# Nanobody substitutions against a DUF1311 domain-containing protein

Target, a DUF1311 domain-containing protein: MPSRLPRIFALTTLAALVCFAPSARAGDDCGDITADLRGLTLKYQRIMAEIGDARRQLAYLPKGQEAVLRAVGRFASLSSSARGERERILQLYRDAVTQECWQFEQANLDHTSDAFARATAGEEETLVGTRRVISGLATVVK

Starting nanobody (VHH): QVQLVESGGGLVQAGGSLRLSCAASGSVSRINVMGWYRQAPGKQRELVAAIVPGILEYYADSVKGRFTLSRDNAKNTVYLQMNSLKPEDTAVYYCNVVSGGDYWGQGTQVTVSS

Structure prediction before any mutation:
């Protein structure tokens, strides 16, 4: 039985009928999960900043097929890295849910989840907008 | 303080559907996690599905593709649509909300007959 069974027995005429000692394993990994979330969220933010820098450089891209192909390749690589880090972060949030970490690390999880949610809110717009610009350049370079 | 009102349990034949509801009321502020656990007789409680708002929806492997969470943010309500029910889904289902504290509903019985 998890330690989160009600300390307030007034909610729980049914809980008085229901089993429980708390499980000693809930929350054991939560400190590590939150530390990893912090580190990976910073890495993800850096990749998204690098995409933003690459997008600003498109205004100065030399005309030519080689320059367009390098820009496409760079954005493909950065986009793949961003997606990879996002999936690693999401797996850590799944782990945080299954380990019930919010009861042990609430402030840390609130902080990292707010930072991550803000970072992902801009991701799709940034990547889609960047691909549109690159596609337009590719049609010109023929 | 947060009060949870669960509804939607009952008896259904295998292959059938049920929809569970959990409405959170009272001093509800930031909701960190909302979801459903279940406990069958003689078994440990297991997490079935959860929402971390703005981040993810989680489903246990045993229910993926059959159960769907949805949320009405205006009503602070989460729904669990349960399709293709199996006898193994028979349990008491508990709503759980983490919002400045850890809150649990009283449970609603779901019984799936063969």
């Amino acid at each position: 039985m998890p330690s989160r069974l009600p300390r307030i027995f007034a909610l729980t005429t049914l809980a008085a009928l229901v089993c429980f000692a708390p499980s000693a394993r809930a929350g054991d990994d939560c400190g590590d999960i939150t530390a990893d979330l912090r580190g990976l969220t910073l890495k993800y933010q850096r990749i998204m900043a690098e995409i933003g820098d690459a997008r600003r450089q498109l205004a100065y891209l030399p005309k030519g097929q080689e320059a367009v192909l390098r820009a496409v390749g760079r954005f493909a690589s950065l986009s793949s890295s961003a997606r990879g880090e996002r999936e690693r972060i999401l797996q850590l949030y799944r782990d945080a849910v299954t380990q019930e970490c919010w009861q042990f690390e609430q402030a840390n999880l609130d902080h990292t989840s707010d930072a991550f949610a803000r970072a992902t809110a801009g991701e799709e717009e940034t990547l889609v907008g960047t691909r549109r610009v690159i596609s337009g350049l590719a049609t010109v370079v023929k | 303080q947060v009060q949870l009102v669960e509804s939607g349990g009952g008896l259904v034949q295998a292959g059938g559907s049920l929809r569970l509801s959990c409405a959170a009321s009272g001093s509800v502020s930031r909701i960190n996690v909302m979801g459903w656990y279940r406990q069958a007789p003689g078994k440990q409680r297991e997490l079935v599905a959860a929402i971390v708002p703005g981040i993810l929806e989680y489903y246990a492997d045993s229910v993926k593709g059959r159960f769907t969470l949805s949320r009405d943010n205006a009503k602070n309500t989460v729904y669990l649509q349960m399709n293709s029910l199996k006898p193994e889904d028979t349990a008491v289902y508990y709503c759980n909300v983490v919002s400045g504290g850890d809150y649990w509903g009283q449970g609603t019985q779901v019984t799936v007959s063969s």

The site was largely helical, with Glu100 in a loop. Numbering runs sequentially along each chain, not by an antibody scheme. All structures and binding effects here were computed predictions, not measurements.

In the nanobody's CDR1, Arg30 formed salt bridges with target Asp110 and Asp114, Asn32 hydrogen-bonded to Gln106 and Asp110, and Val33 lay against Trp102. In CDR2, Val52 also met Trp102, while Ile55, Leu56 and Tyr58 together covered target Tyr93, Arg94, Thr98, Ser113 and Phe116. From the framework, Tyr37 and Arg45 engaged target Glu100, and Leu47 rested on Val97 and Thr98.

Each design added substitutions to the reference, meaning the best nanobody so far, initially the starting sequence.

## 1. p.Tyr58Asp and p.Val98Leu

Were the binder to take on p.Tyr58Asp and p.Val98Leu, the predicted result would be a large loss of binding. Tyr58 had lain against target Arg94 and Thr98, and Val98 in CDR3 had only grazed Trp102. The variant could not be placed reliably. Trading a broad ring for a short, charged side chain may have removed useful packing, although Leu98 could also have contributed. Neither was kept.

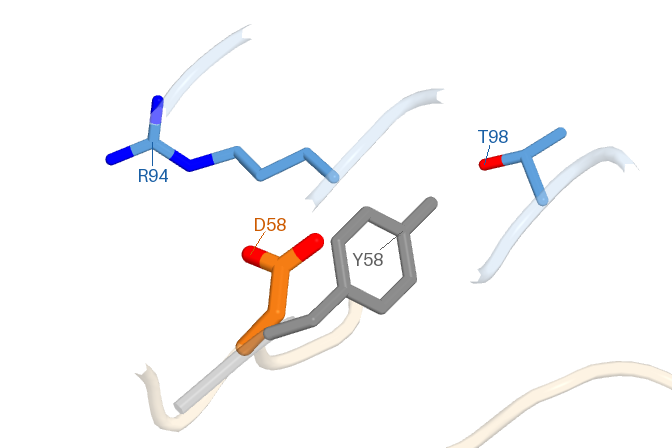
The p.Tyr58Asp substitution with target Arg94 and Thr98, showing the old side chain in gray, the new one in orange and target residues in blue. Throughout, dashed lines are the polar contacts of just the one model drawn; only those that persist from model to model count as bonds in the text.

## 2. p.Arg30Ser and p.Val98Ile

Against the target, the p.Arg30Ser and p.Val98Ile variant was predicted to perform far worse than the reference. No dependable pose emerged. Serine could not reproduce Arg30's salt bridges to target Asp110 and Asp114, which plausibly left this acidic patch without a partner. The effect of Ile98, replacing a valine at the edge of Trp102, could not be separated. The reference stood.

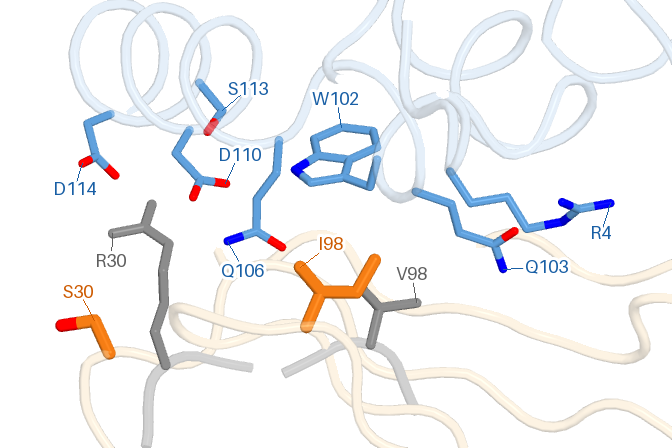
The p.Val98Ile and p.Arg30Ser substitutions, with target residues including Trp102, Gln106, Asp110 and Asp114.

## 3. p.Ile31Lys and p.Gly54Ser

In the model, the p.Ile31Lys and p.Gly54Ser variant engaged the target more strongly than the reference did. Ile31 had made no consistent contact, whereas Lys31 formed a salt bridge with target Asp114. Ser54, like the glycine, only brushed Ala117.

The pose shifted: Arg30 lost Asp110 and Asp114, Ile55 gained Ala117, and Val98 settled against Trp102 and Gln106. Lysine thus seemed to take over the charge pairing as packing improved elsewhere, though neither substitution was tested alone. This became the reference.

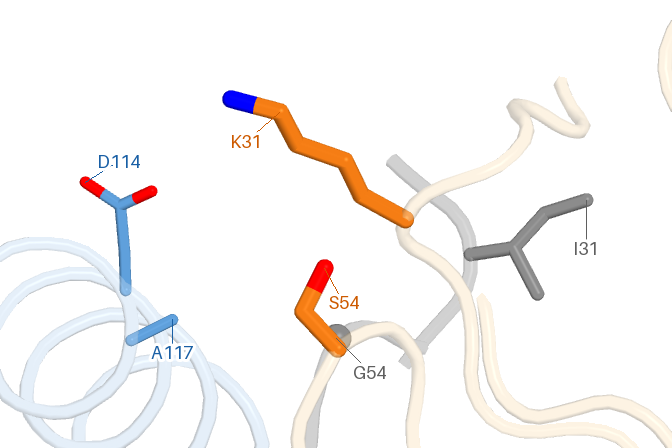
The p.Ile31Lys and p.Gly54Ser substitutions with target Asp114 and Ala117, the old binder overlaid on the new pose.

## 4. p.Leu56Phe and p.Gly100Val

With p.Leu56Phe and p.Gly100Val installed, the nanobody was expected to be a far inferior binder. Leu56 had packed against target Tyr93 and Arg94, and the backbone of Gly100 had hydrogen-bonded to Gln106. The variant's position was too uncertain to assign contacts. A rigid ring may have crowded the helix, or branched valine may have strained CDR3. Both were discarded.

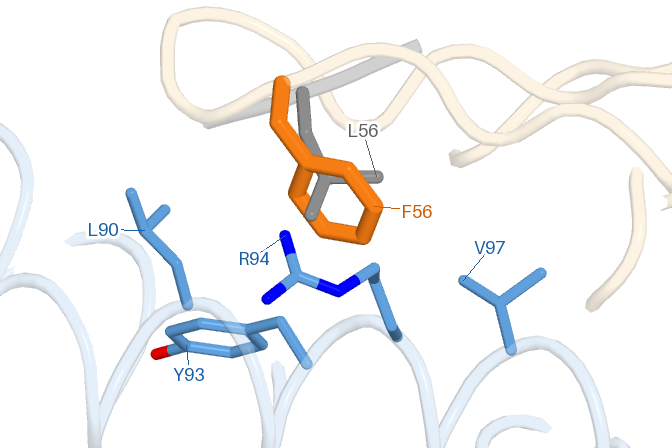
The p.Leu56Phe substitution with target Leu90, Tyr93, Arg94 and Val97.

## 5. p.Ile55Val and p.Val98Tyr

Were the binder to take on p.Ile55Val and p.Val98Tyr, the computed result would be an improvement in binding. The shorter Val55 retained target Tyr93, Ser113 and Phe116 but gave up Ala117. Where Val98 had packed on Trp102 and Gln106, Tyr98 lay against Trp102 and Gln103 and made a backbone hydrogen bond to Gln106. The nanobody's Asp102 lost its hydrogen bond to Gln103.

Tyrosine plausibly suited this mixed aromatic and polar surface, though Val55 may have shared the credit. Both entered the reference.

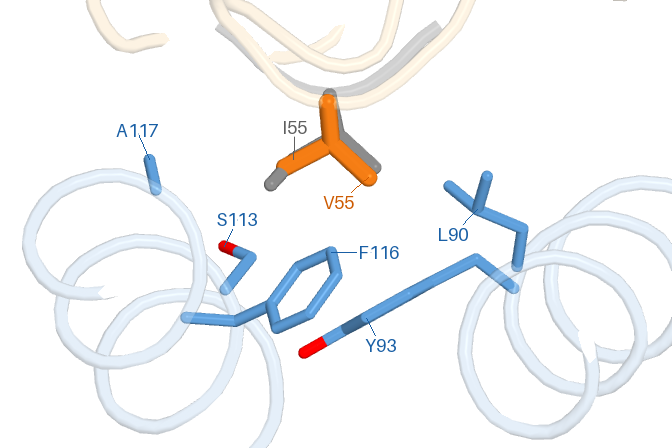
The p.Ile55Val substitution with target Leu90, Tyr93, Ser113, Phe116 and Ala117.

## 6. p.Ser54Arg and p.Tyr58Leu

Against the target, the p.Ser54Arg and p.Tyr58Leu variant performed far worse than the reference in the prediction. The nanobody adopted a different pose. Position 54 moved from the fringe of target Ala117 to Trp102, and position 58 left Val97 and Thr98 for Arg86 and Leu90. Added bulk and charge at 54, or loss of the ring at 58, may have undermined the earlier arrangement. Neither was retained.

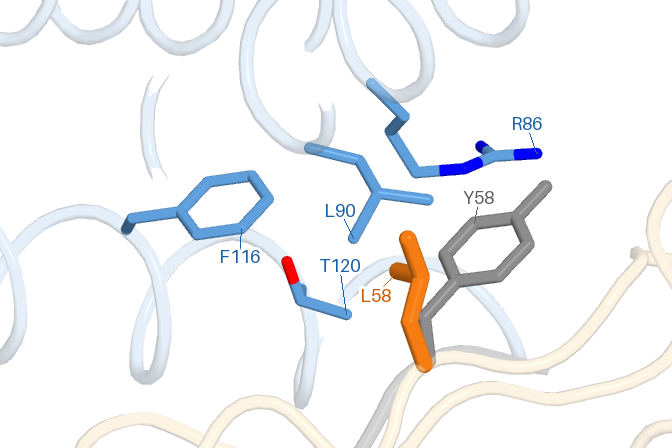
The p.Tyr58Leu substitution with target Arg86, Leu90, Phe116 and Thr120, the old binder overlaid on the new pose.

## 7. p.Val55Ile and p.Leu56His

The p.Val55Ile and p.Leu56His variant was predicted to engage the target far less strongly than the reference did. Val55 had contacted target Tyr93, Ser113 and Phe116, and Leu56 by then lay on Leu90 and Tyr93. The variant found no convincing placement. Because earlier references had accommodated Ile55, the likelier cause was polar histidine facing a hydrophobic patch. The reference was unchanged.

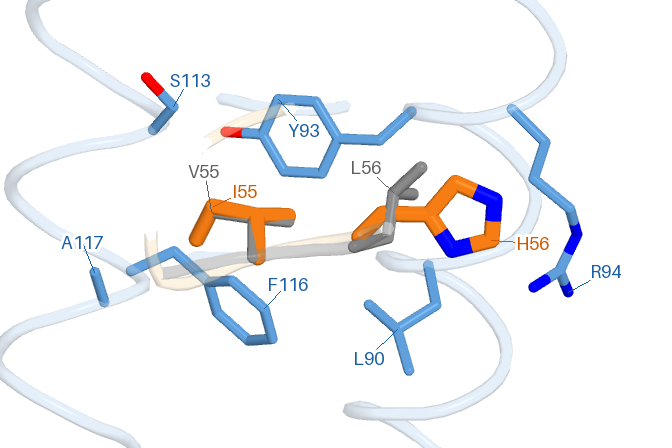
The p.Val55Ile and p.Leu56His substitutions near target Leu90, Tyr93 and Phe116, the variant overlaid on the earlier design's pose.

## 8. p.Ser99Ala and p.Asp102Pro

With p.Ser99Ala and p.Asp102Pro installed, the nanobody was modelled as a superior binder. Ala99 skimmed target Gln106 just as serine had. Asp102 had been marginally in touch with Gln103, and Pro102 had no persistent contact. These contacts did not explain the gain. Proline may have stiffened CDR3, or removing a charge may have helped. Both were carried forward.

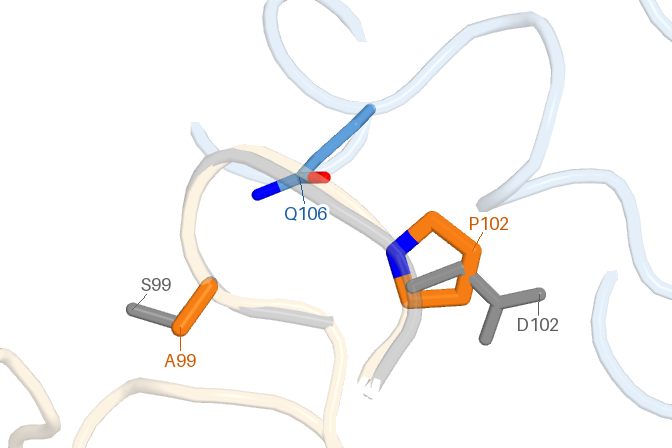
The p.Ser99Ala and p.Asp102Pro substitutions with target Gln106, the old binder overlaid on the new pose.

## 9. p.Val33Ile and p.Tyr98Trp

Were the binder to take on p.Val33Ile and p.Tyr98Trp, a loss of binding would be expected. Ile33 stayed on target Trp102. Trp98 preserved tyrosine's contacts and added packing on Gln106, while the pose shifted and Lys31 drew against Asp114. The added contacts did not account for the decline, but enlarging both neighbours of Trp102 may have crowded it. The reference stood.

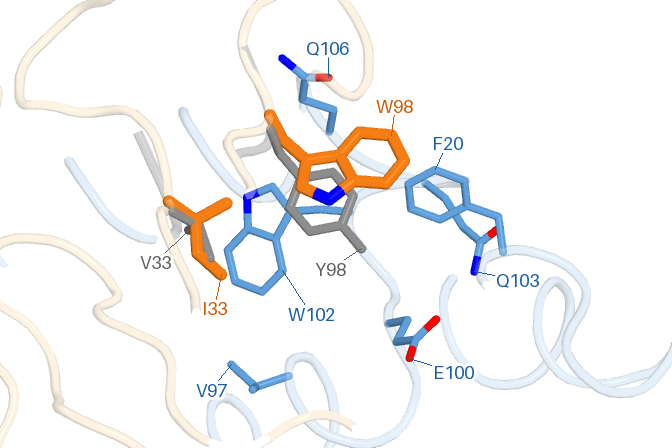
The p.Tyr98Trp and p.Val33Ile substitutions, with target residues including Phe20, Trp102, Gln103 and Gln106.

## 10. p.Val55Pro and p.Tyr58Leu

Against the target, the p.Val55Pro and p.Tyr58Leu variant was computed to perform worse than the reference. In a different pose, Pro55 lost valine's hold on target Tyr93, Ser113 and Phe116, and Leu58 met Tyr93 and Arg94 instead of Val97 and Thr98. Both designs containing Leu58 had changed pose, suggesting that tyrosine helped position CDR2, although proline could also have distorted the loop. Neither was kept.

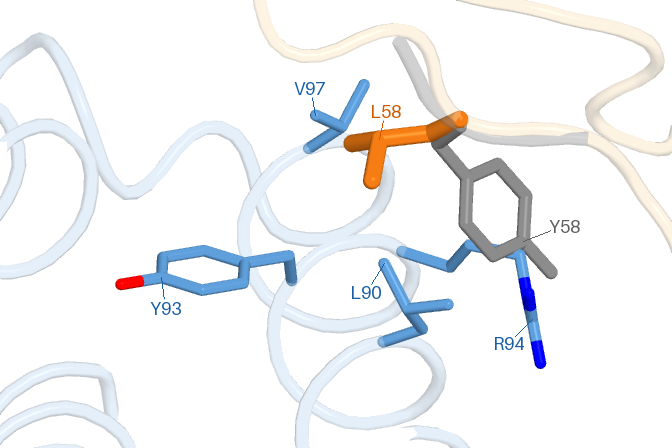
The p.Tyr58Leu substitution with target Leu90, Tyr93, Arg94 and Val97, the old binder overlaid on the new pose.

## 11. p.Val33Leu and p.Tyr58Gln

The p.Val33Leu and p.Tyr58Gln variant engaged the target less strongly than the reference did, according to the model. Leu33 remained on target Trp102. Gln58 packed against Arg94 and Val97 and hydrogen-bonded to Thr98, where tyrosine had packed. Lys31 and Tyr98 gained packing on Asp114 and Gln106, respectively. The new hydrogen bond may have been a poor exchange for a ring, or Leu33 may have fitted less well. Both were dropped.

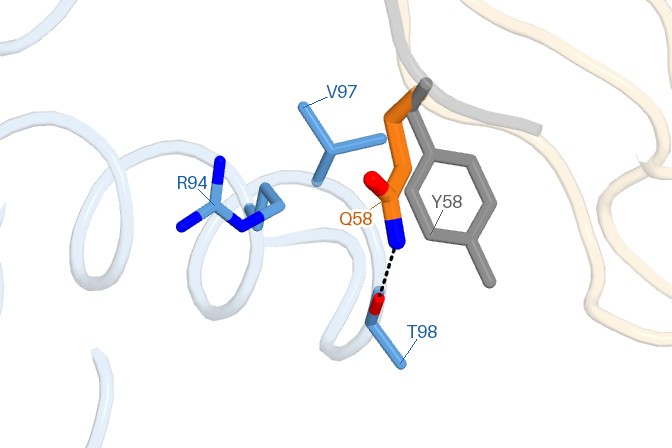
The p.Tyr58Gln substitution with target Arg94, Val97 and Thr98.

## 12. p.Tyr58Gln and p.Tyr98Phe

With p.Tyr58Gln and p.Tyr98Phe installed, the nanobody was predicted to be an inferior binder. Gln58 repeated its contacts with target Arg94, Val97 and Thr98. Phe98 kept Trp102, Gln103 and the backbone hydrogen bond to Gln106, and also packed on Gln106. A second decline with Gln58 pointed toward that substitution, without ruling out a cost for losing Tyr98's hydroxyl. The reference remained.

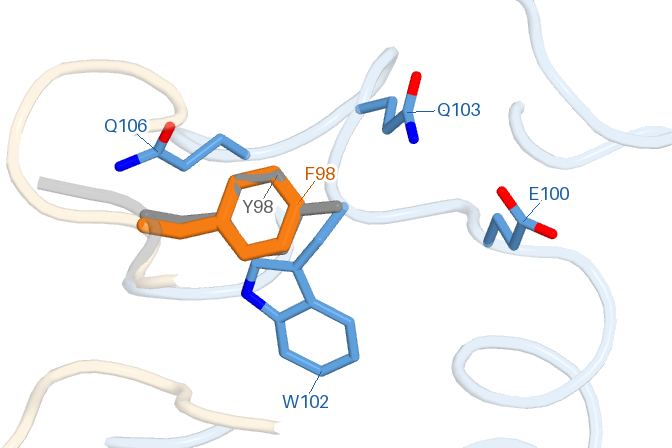
The p.Tyr98Phe substitution with target Glu100, Trp102, Gln103 and Gln106.

## 13. p.Val52Ile and p.Gly100Ser

Were the binder to take on p.Val52Ile and p.Gly100Ser, the modelled result would be essentially no change in binding. Ile52 reached target Tyr93 and Val97 as well as Trp102, while Ser100, like glycine, barely met Gln106. Backbone hydrogen bonding to Gln106 passed from Tyr98 and Gly101 to Ala99. Val55 gained packing on Ala117 and Tyr98 on Gln106, but Leu56 lost Leu90. Gains and losses apparently balanced, and the reference was retained.

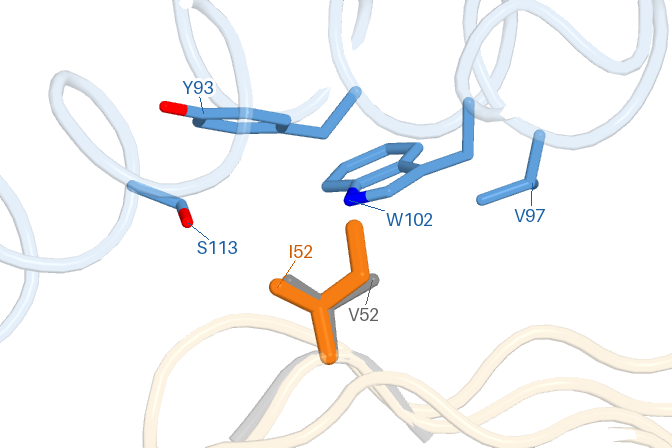
The p.Val52Ile substitution with target Tyr93, Val97, Trp102 and Ser113.

## 14. p.Val55Leu and p.Gly100Ser

Against the target, the p.Val55Leu and p.Gly100Ser variant was expected to perform worse than the reference. Leu55 added target Ala117 to valine's contacts, and Ser100 remained peripheral to Gln106. The rearrangement around Gln106 and the loss of Leu90 recurred. Since Ser100 had been tolerated alongside Ile52, leucine probably fitted less well than valine at 55, unless Ile52 had masked a cost of serine. Neither was adopted.

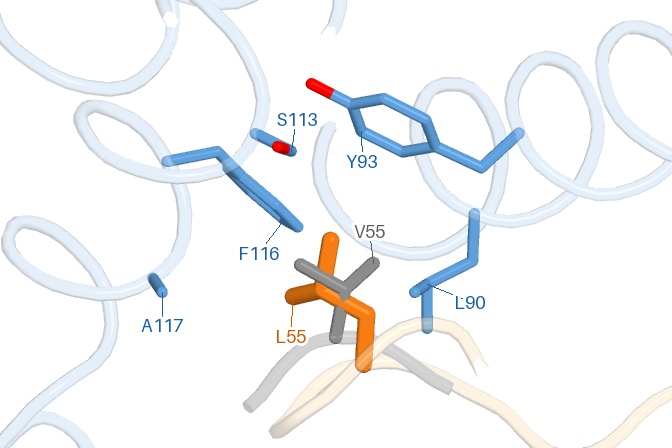
The p.Val55Leu substitution with target Leu90, Tyr93, Ser113, Phe116 and Ala117.

## 15. p.Tyr58Phe and p.Tyr98Thr

The p.Tyr58Phe and p.Tyr98Thr variant was computed to engage the target far less strongly than the reference did. Phe58 retained target Val97 and Thr98 and added Arg94. The nanobody's Thr98 packed on Trp102 and Gln106 but lost Gln103 and the backbone hydrogen bond. Shrinking position 98 seemed the likelier cause, although Tyr58's hydroxyl may also have mattered. Both were discarded.

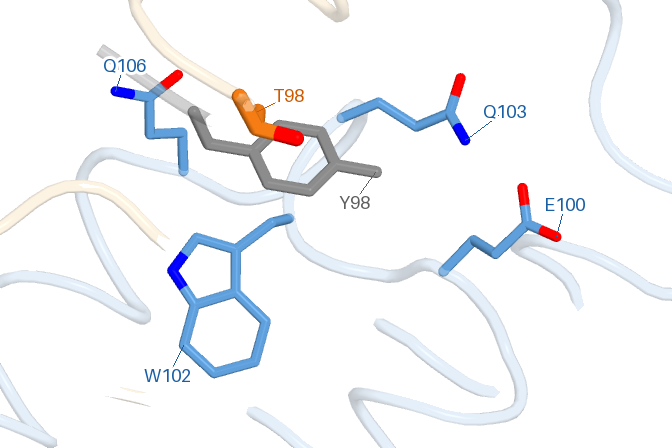
The p.Tyr98Thr substitution with target Glu100, Trp102, Gln103 and Gln106.

## The best design

Design 8 was the best overall, with a confidently modelled interface and far better predicted binding than the start. It carried p.Ile31Lys, p.Gly54Ser, p.Ile55Val, p.Val98Tyr, p.Ser99Ala and p.Asp102Pro.

Final sequence: QVQLVESGGGLVQAGGSLRLSCAASGSVSRKNVMGWYRQAPGKQRELVAAIVPSVLEYYADSVKGRFTLSRDNAKNTVYLQMNSLKPEDTAVYYCNVYAGGPYWGQGTQVTVSS

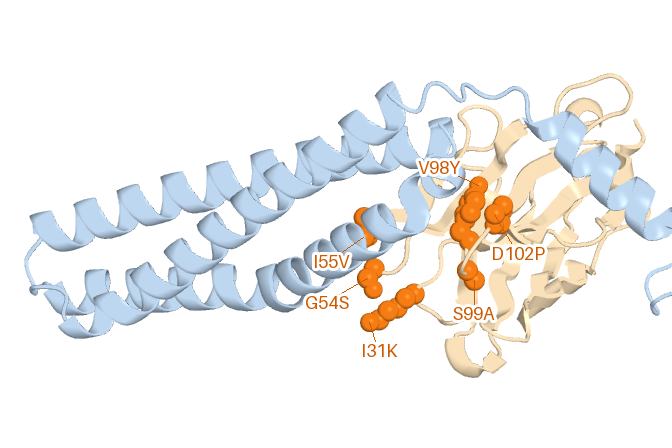
The final complex, with the target in pale blue, the binder in pale orange and side chains that differ from the start as orange spheres.

## What the predictions favored at this site

The predictions favored a positive charge near target Asp114, supplied by Lys31, although the like charge of target Arg118 lay close. Around target Trp102 they favored compact Val33 and Val52, with Ile52 tolerated, and Tyr98 spanning Trp102 and Gln103. The backbones of Tyr98 and Gly101 held Gln106, and Ala99 with Pro102 suited CDR3 despite little direct contact.

In CDR2 they favored aliphatic Val55 and Leu56 on the patch formed by target Leu90, Tyr93, Ser113 and Phe116, and Tyr58 over Val97 and Thr98. The unchanged framework completed the interface: Tyr37 and Arg45 at target Glu100, Leu47 at Val97 and Thr98, and Trp104 at Phe20.

Because substitutions came in pairs, individual preferences remained inferences. With that limit, the predictions argued against replacing either Tyr58 or Tyr98, enlarging Val33, or introducing arginine at 54, proline or leucine at 55, a ring at 56 or valine at 100. They also disfavored stripping CDR1 of positive charge, and additional contacts alone did not reliably improve predicted binding.